# A helical minibinder against ureidoglycolate lyase

Target, ureidoglycolate lyase from Pseudomonas putida: MRTLMIEPLTKEAFAQFGDVIETDGSDHFMINNGSTMRFHKLATVETAEPEDKAIISIFRADAQDMPLTVRMLERHPLGSQAFIPLLGNPFLIVVAPVGDAPVSGLVRAFRSNGRQGVNYHRGVWHHPVLTIEKRDDFLVVDRSGSGNNCDEHYFTEEQMLILNPHQ

Starting design, a minibinder of 72 residues: GLSKEEKEKLKKELTEAVQAIVADIEQTLYNDFMRKFGGKASAEEKAAFFKFLNDLENAAFAKLKKVLKGID

This is the structural model for those sequences.
Amino acid sequence: MRTLMIEPLTKEAFAQFGDVIETDGSDHFMINNGSTMRFHKLATVETAEPEDKAIISIFRADAQDMPLTVRMLERHPLGSQAFIPLLGNPFLIVVAPVGDAPVSGLVRAFRSNGRQGVNYHRGVWHHPVLTIEKRDDFLVVDRSGSGNNCDEHYFTEEQMLILNPHQ
Amino acid sequence: GLSKEEKEKLKKELTEAVQAIVADIEQTLYNDFMRKFGGKASAEEKAAFFKFLNDLENAAFAKLKKVLKGID
């Protein structure tokens, strides 16, 4: 079973999957008579229909045992989904390009530095949120609306991958 | 003949090697597709390309499964 290389999360490396939400290296301008830096438009919330709403949630995720066997990915075909760490901890990201099913050889893994969130573009395949060693909290911005907005793909044994943050 | 332990090690090594080869091929084809057509390809053309990669991957792993069964 092939082990994923875990890459540092960067805007360039992640561009095909979504946005990296961070202040370091991001454009900004001053507002409020110079008292506030605005890091403008780090991501855009995508929806599918005019009646859809962007909503804000908090996800409290338990740690998974590592090394993890990546057995499935999910996607949200009707909207984007943003995850912003609330407690400053690193987390893991596993993604594949859009398509009817994820291609196992195109799965990539990233490690956030704890000061970075992500916004998955519509339909990007991803693993449910993964913490490192402990329970963690994430601010989540995603779509609320009608219809099915969660597809799951389960890998065959030959497609399964290993994620190991301790390598 | 090989022991049960030696057979399991061989199957693991073959699986990992084929997974790596398939991933390298898929990544190469994907990078070439995105460089040549990524901003210009229709949704239909992208869907056909990813279906081709899925079919390629499934075919390669079906052959691997037969080889592994022959080691048992």

The site brings together the target's N-terminal M1 and R2, its Q16, the stretch from P97 to L106, and the segment from T156 to M160. On the binder's first helix, E16 and Q19 hydrogen bond to backbone at the target's N terminus, while A23, E26, Q27 and Y30 lie around target G105 and L106. On the second helix, binder E57 bonds to the backbone of target S104 and G105, and binder F61 rests against target E158 and Q159.

All structures and binding effects described here are inferred by computation, not observed in experiments. Each mutant is built on and compared with the working design, the best one so far.

## The second helix and the target's N terminus

The first mutant changes N to A at position 54 of the binder, where asparagine only grazes target A101, P102 and V103. It ranks about the same as the starting design, which stays in place. Alanine keeps a faint contact with target V103. Binder F50 gains contact with target V98 and L106, while binder Y30 loses target P97. The asparagine probably contributes little in this setting.

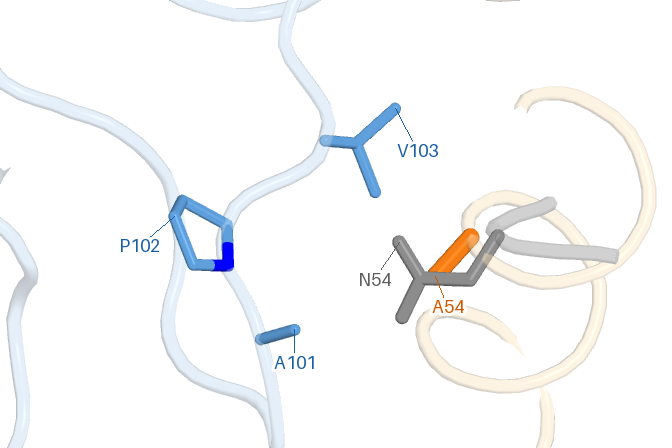
N to A at position 54, with the old side chain in gray, the new one in orange and target A101, P102 and V103 in blue. Only one of the repeated predictions is pictured each time, with dashes for its possible hydrogen bonds; only those that persist from model to model count as bonds in the text.

Farther along the second helix, L to K at position 68 replaces a leucine that has no consistent contact with the target. The modelled interface improves, and this mutant becomes the working design. Lysine lies against target E158 and forms a salt bridge with it, and binder L64 now meets that glutamate too. The likely gain comes from giving an acidic target residue a positive partner long enough to reach it.

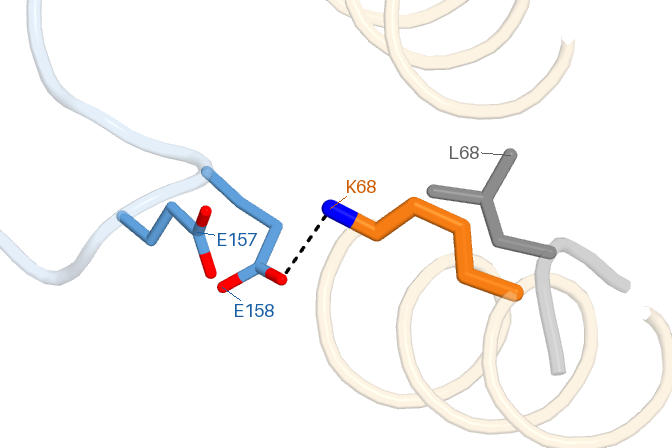
L to K at position 68, beside target E157 and E158.

On the first helix, E to W at position 16 replaces a glutamate that touches target M1 and hydrogen bonds to its backbone. Predicted binding is far weaker, and the substitution is dropped. Tryptophan still touches M1, but the hydrogen bond is gone, as are those from binder Q19 to target M160 and from binder E57 to target G105. A bulky ring seems a poor replacement for a carboxylate beside the target's amino terminus.

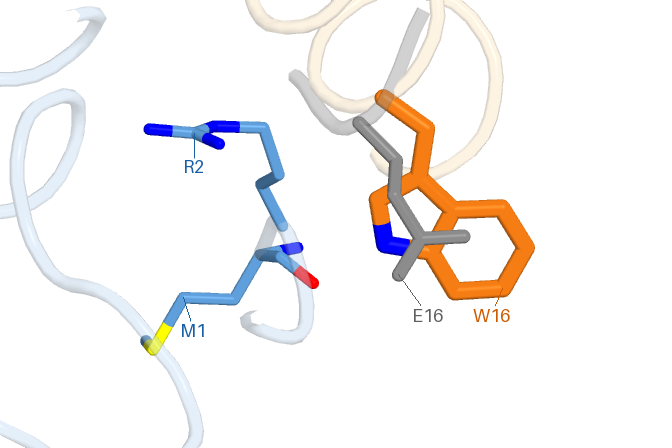
E to W at position 16, with target M1 and R2.

## Around target E158 and the V103 to L106 stretch

K to R at position 65 alters a binder lysine that brushes target E158. The ranking hardly moves, so the working design keeps lysine. Arginine makes fuller contact and a salt bridge with E158, but hydrogen bonds from binder E16 to target M1 and from binder N58 to target Q159 disappear. These gains and losses may cancel.

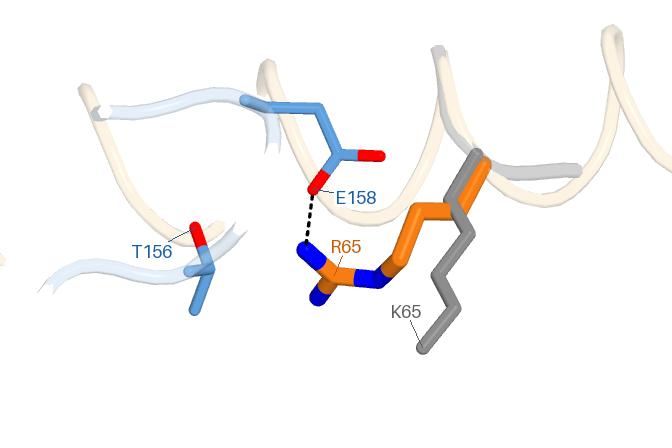
K to R at position 65, near target T156 and E158.

E to L at position 26 removes a binder glutamate that touches target V103 and L106 and bonds to the backbone of G105. The mutant outperforms the working design in silico and takes its place. Leucine touches only target L106, while binder Q27 takes up a bond to the G105 backbone and binder N54 settles against target V103. Some other contacts lapse, including binder L53 with V103. A nonpolar side chain plausibly suits this greasy patch better than a charge, especially when a neighbour can satisfy the backbone.

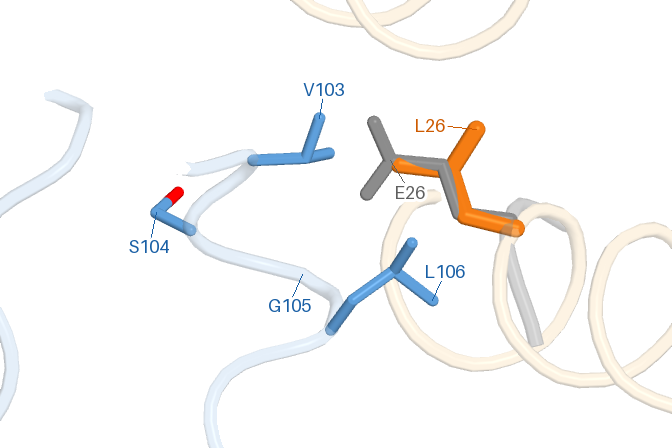
E to L at position 26, with target V103, S104, G105 and L106.

K to R at position 65 returns in this new background, where the lysine already rests against target E158. The two designs are level by the score, and lysine stays. Arginine again adds the salt bridge, while binder Q19 gains a backbone bond to target M1 and loses that to M160. With binder K68 already paired to E158, another positive charge may add little.

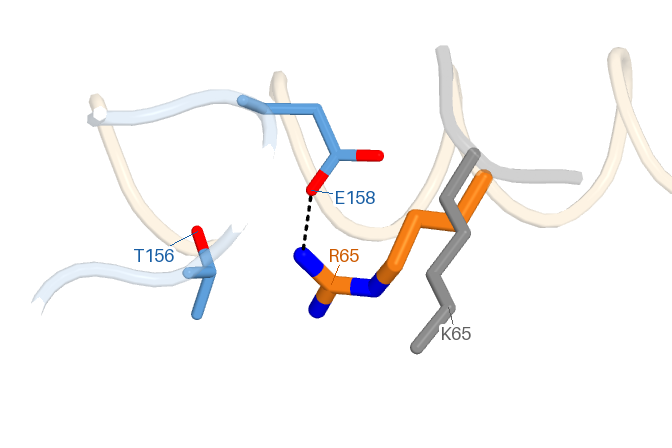
K to R at position 65 in the binder carrying L26, with target T156 and E158.

Q to W at position 19 replaces a binder glutamine that lies against target M1 and R2 and hydrogen bonds to the backbone of R2, E158 and M160. The modelled interface deteriorates sharply, so glutamine is retained. The binder shifts, with tryptophan against target R2, S104 and G105 and none of the glutamine's bonds preserved. Binder E16 also loses its hold on target M1. An amide can both donate and accept hydrogen bonds, which probably lets it bridge these separate target segments as the larger indole cannot.

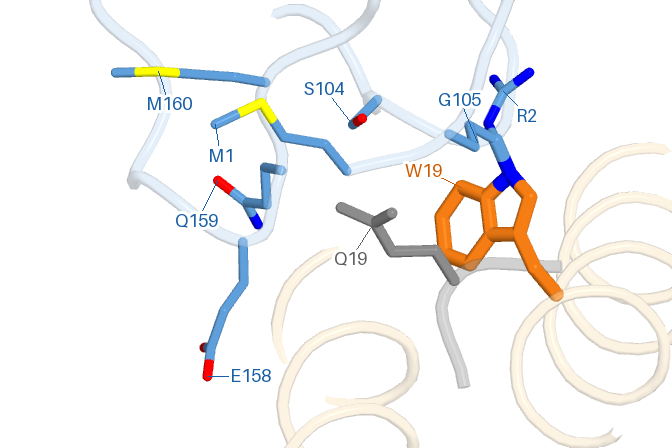
Q to W at position 19, among target M1, R2, S104, G105 and E158 to M160.

The next mutant combines Q to T at position 27, F to V at position 50 and K to R at position 65. Beforehand, the glutamine bonds to the backbone of target G105 and touches L106, the phenylalanine skims target V98 and V103, and the lysine meets target E158. The combination ranks slightly better, and all three substitutions are carried forward. Threonine keeps the G105 bond without the L106 contact, valine remains at the fringe, and arginine forms its salt bridge. No one substitution can take the credit, though arginine alone leaves the ranking unchanged.

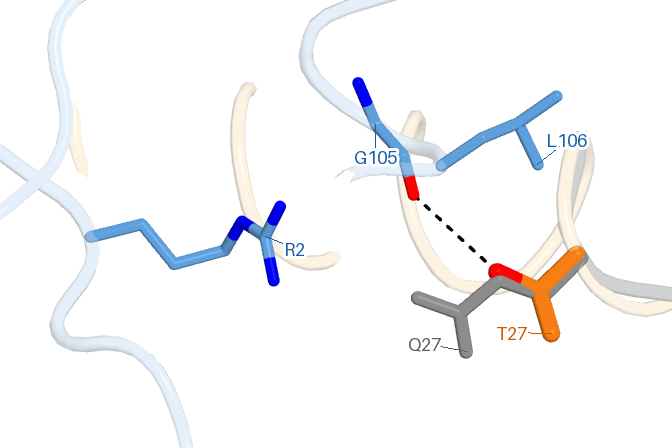
Q to T at position 27, with target R2, G105 and L106.

## The binder's outer surface and the target's P97 to V103 loop

D to G at position 32 changes an aspartate on the first helix that does not engage the target. Predicted binding is essentially unchanged, and the substitution is not kept. Glycine makes no contact either. Binder L26 regains target L106, a contact absent from the working design, and binder Y30 loses its packing against target Q16. Glycine often destabilizes helices, but no such cost is evident in this ranking.

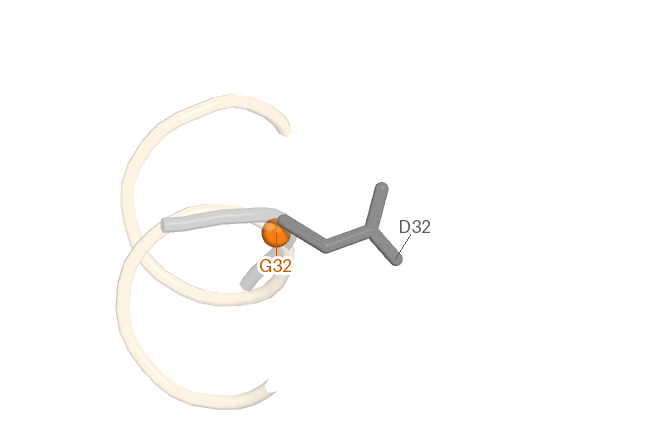
D to G at position 32, with no target residue near enough to draw.

V to I at position 50 enlarges a binder valine in light contact with target V98, G99 and V103. The mutant performs on a par with the working design in silico, so valine remains. Isoleucine also reaches target P97, A101 and L106, but every contact is glancing. Brushing more of the loop apparently brings little without a close fit.

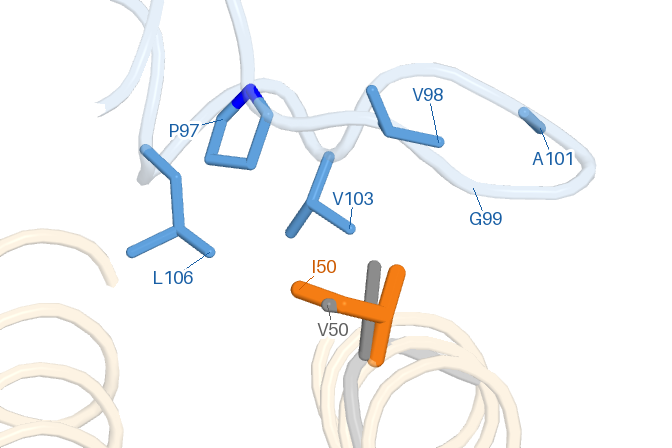
V to I at position 50, beside target P97, V98, G99, A101, V103 and L106.

L to I at position 53, N to L at position 54 and K to N at position 68 come together. The original leucine grazes target V103 and L106, the asparagine rests on V103, and the lysine pairs with target E158. The modelled interface holds steady, and the working design stands. Binder I53 fits more closely against V103 and L106, binder L54 keeps the V103 contact, and binder N68 loses the salt bridge. Closer packing may offset that loss, or binder R65 may now make the lysine dispensable.

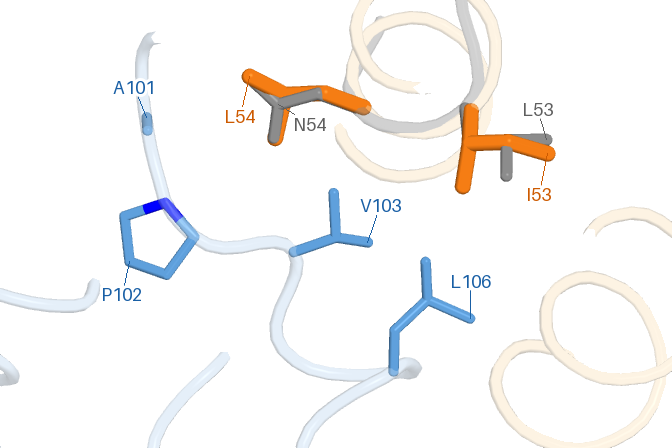
N to L at position 54 and L to I at position 53, with target A101, P102, V103 and L106.

## Along the second helix

N to Y at position 58 replaces a binder asparagine that hydrogen bonds to target Q159. The mutant is neither superior nor inferior by the score and is set aside. Tyrosine finds no lasting partner, while binder Q19 recovers its bond to target M160 and binder L64 meets target E158. The asparagine's bond appears expendable, or at least easily compensated.

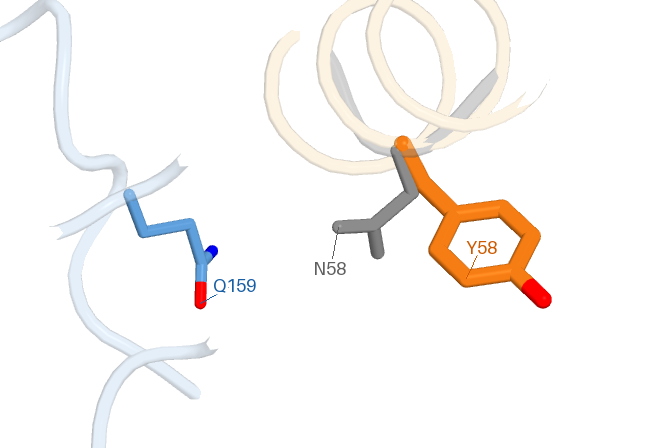
N to Y at position 58, next to target Q159.

A to P at position 43 affects a binder alanine that sits clear of the target. It makes no appreciable difference to the ranking, and alanine stays. Proline is also out of contact, though binder Q19 again bonds to target M160. The position lies near the start of the second helix, where proline is generally easier to accommodate, which may explain the tolerance.

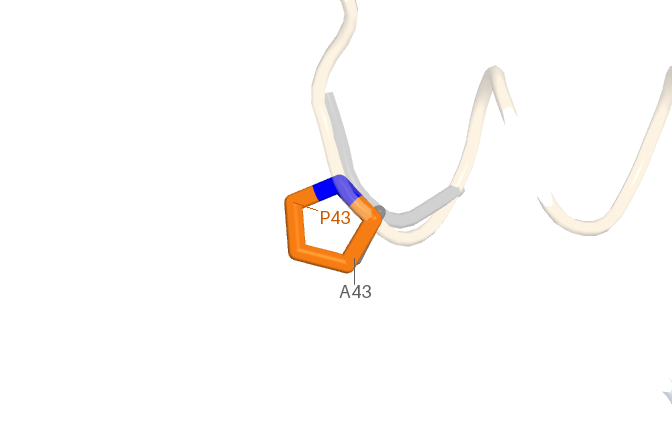
A to P at position 43, with no target residue within drawing distance.

## Around target S104 and G105

Another mutant joins E to L at position 16, E to A at position 57 and K to R at position 68. In the working design, these residues respectively bond to the backbone of target M1, bond to the backbone of target S104 and G105, and pair with target E158. The mutant underperforms in silico by a wide margin and is discarded. The binder docks differently, with its L16 just reaching target E46, its A57 just reaching target Q16, and its R68 unpaired. Losing the backbone-binding carboxylates is a likely cause, but the effects of the substitutions cannot be separated.

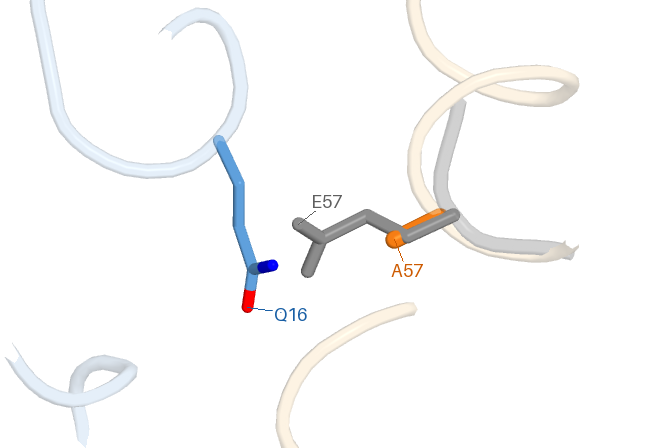
E to A at position 57 near target Q16, with the old binder laid onto the mutant's pose.

L to I at position 53, E to T at position 57 and N to H at position 58 all fall on the second helix. The leucine lightly touches target V103 and L106, the glutamate holds the backbone of target S104 and G105, and the asparagine bonds to target Q159. Predicted binding is much weaker, and none of these is kept. The binder adopts another pose, with its I53 against V103 and L106, its T57 against target R2 and G105 without the backbone bonds, and its H58 out of contact. Isoleucine at 53 and tyrosine at 58 are tolerated in other mutants, so suspicion falls on position 57. Threonine is uncharged and probably too short to stand in for glutamate.

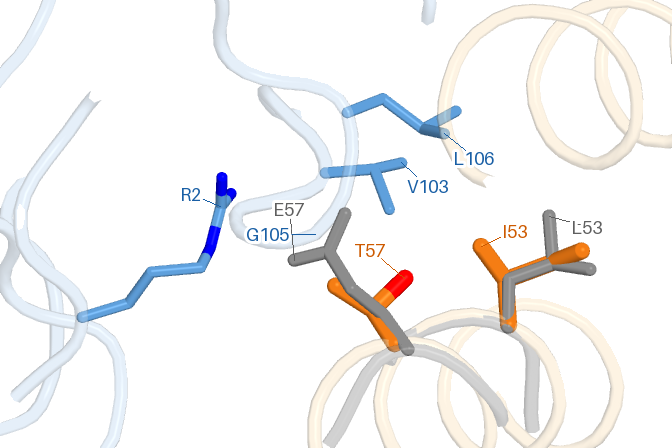
E to T at position 57 and L to I at position 53, with target R2, V103, G105 and L106 and the old binder laid onto the mutant's pose.

S to T at position 3, A to D at position 20 and T to V at position 27 are made together. The serine lies in a binder loop without target contact, the alanine skims target R2, and the threonine bonds to the backbone of target G105. The mutant ranks alongside the working design and does not replace it. Binder T3 remains free, binder D20 only grazes R2 despite their opposite charges, and binder V27 sits loosely by G105 and L106. Valine lacks threonine's hydroxyl, so that hydrogen bond seems nonessential in this combination.

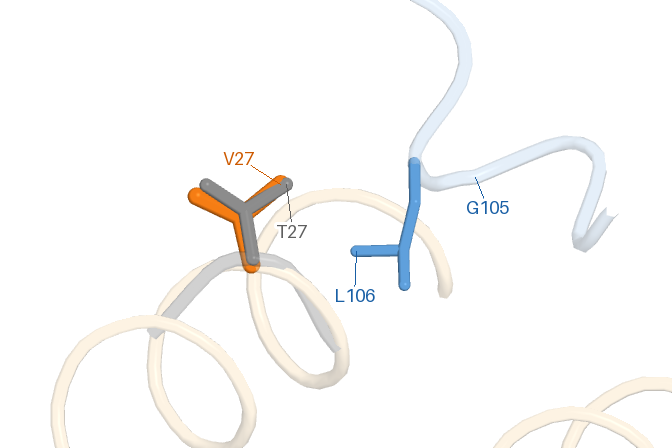
T to V at position 27, beside target G105 and L106.

## The whole interface

The best design overall carries E to L at position 26, Q to T at position 27, F to V at position 50, K to R at position 65 and L to K at position 68. It ranks far better than the start, and its interface is predicted with confidence.

Final sequence: GLSKEEKEKLKKELTEAVQAIVADILTTLYNDFMRKFGGKASAEEKAAFVKFLNDLENAAFAKLRKVKKGID

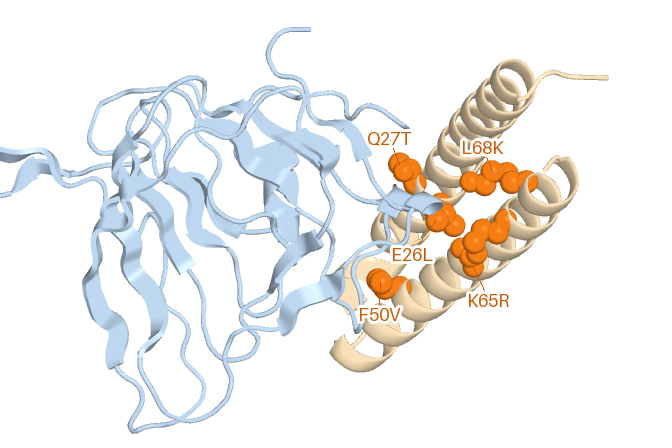
The final complex, with the target in pale blue, the binder in pale orange and side chains that differ from the start as orange spheres.

The predictions favor a binder whose polar side chains grip the target's backbone: glutamate at 16 for target M1, glutamine at 19 for target R2 and E158, and glutamate at 57 for target S104 and G105. They also favor leucine over glutamate at 26, near target L106, and a long positive side chain within reach of target E158. Lysine at 68 supplies that charge, and arginine at 65 adds little by itself once the lysine is present. Binder A23, Y30 and F61 provide packing in both the starting and final models, although no mutant tests them.

Binder positions 32, 43, 50, 54 and 58 tolerate the substitutions tried, and extra glancing contacts bring no clear predicted benefit. What the predictions disfavor is tryptophan at 16 or 19, and combinations that replace the glutamate at 57 with a short, uncharged residue. Each of those changes gives up hydrogen bonding to the target's backbone.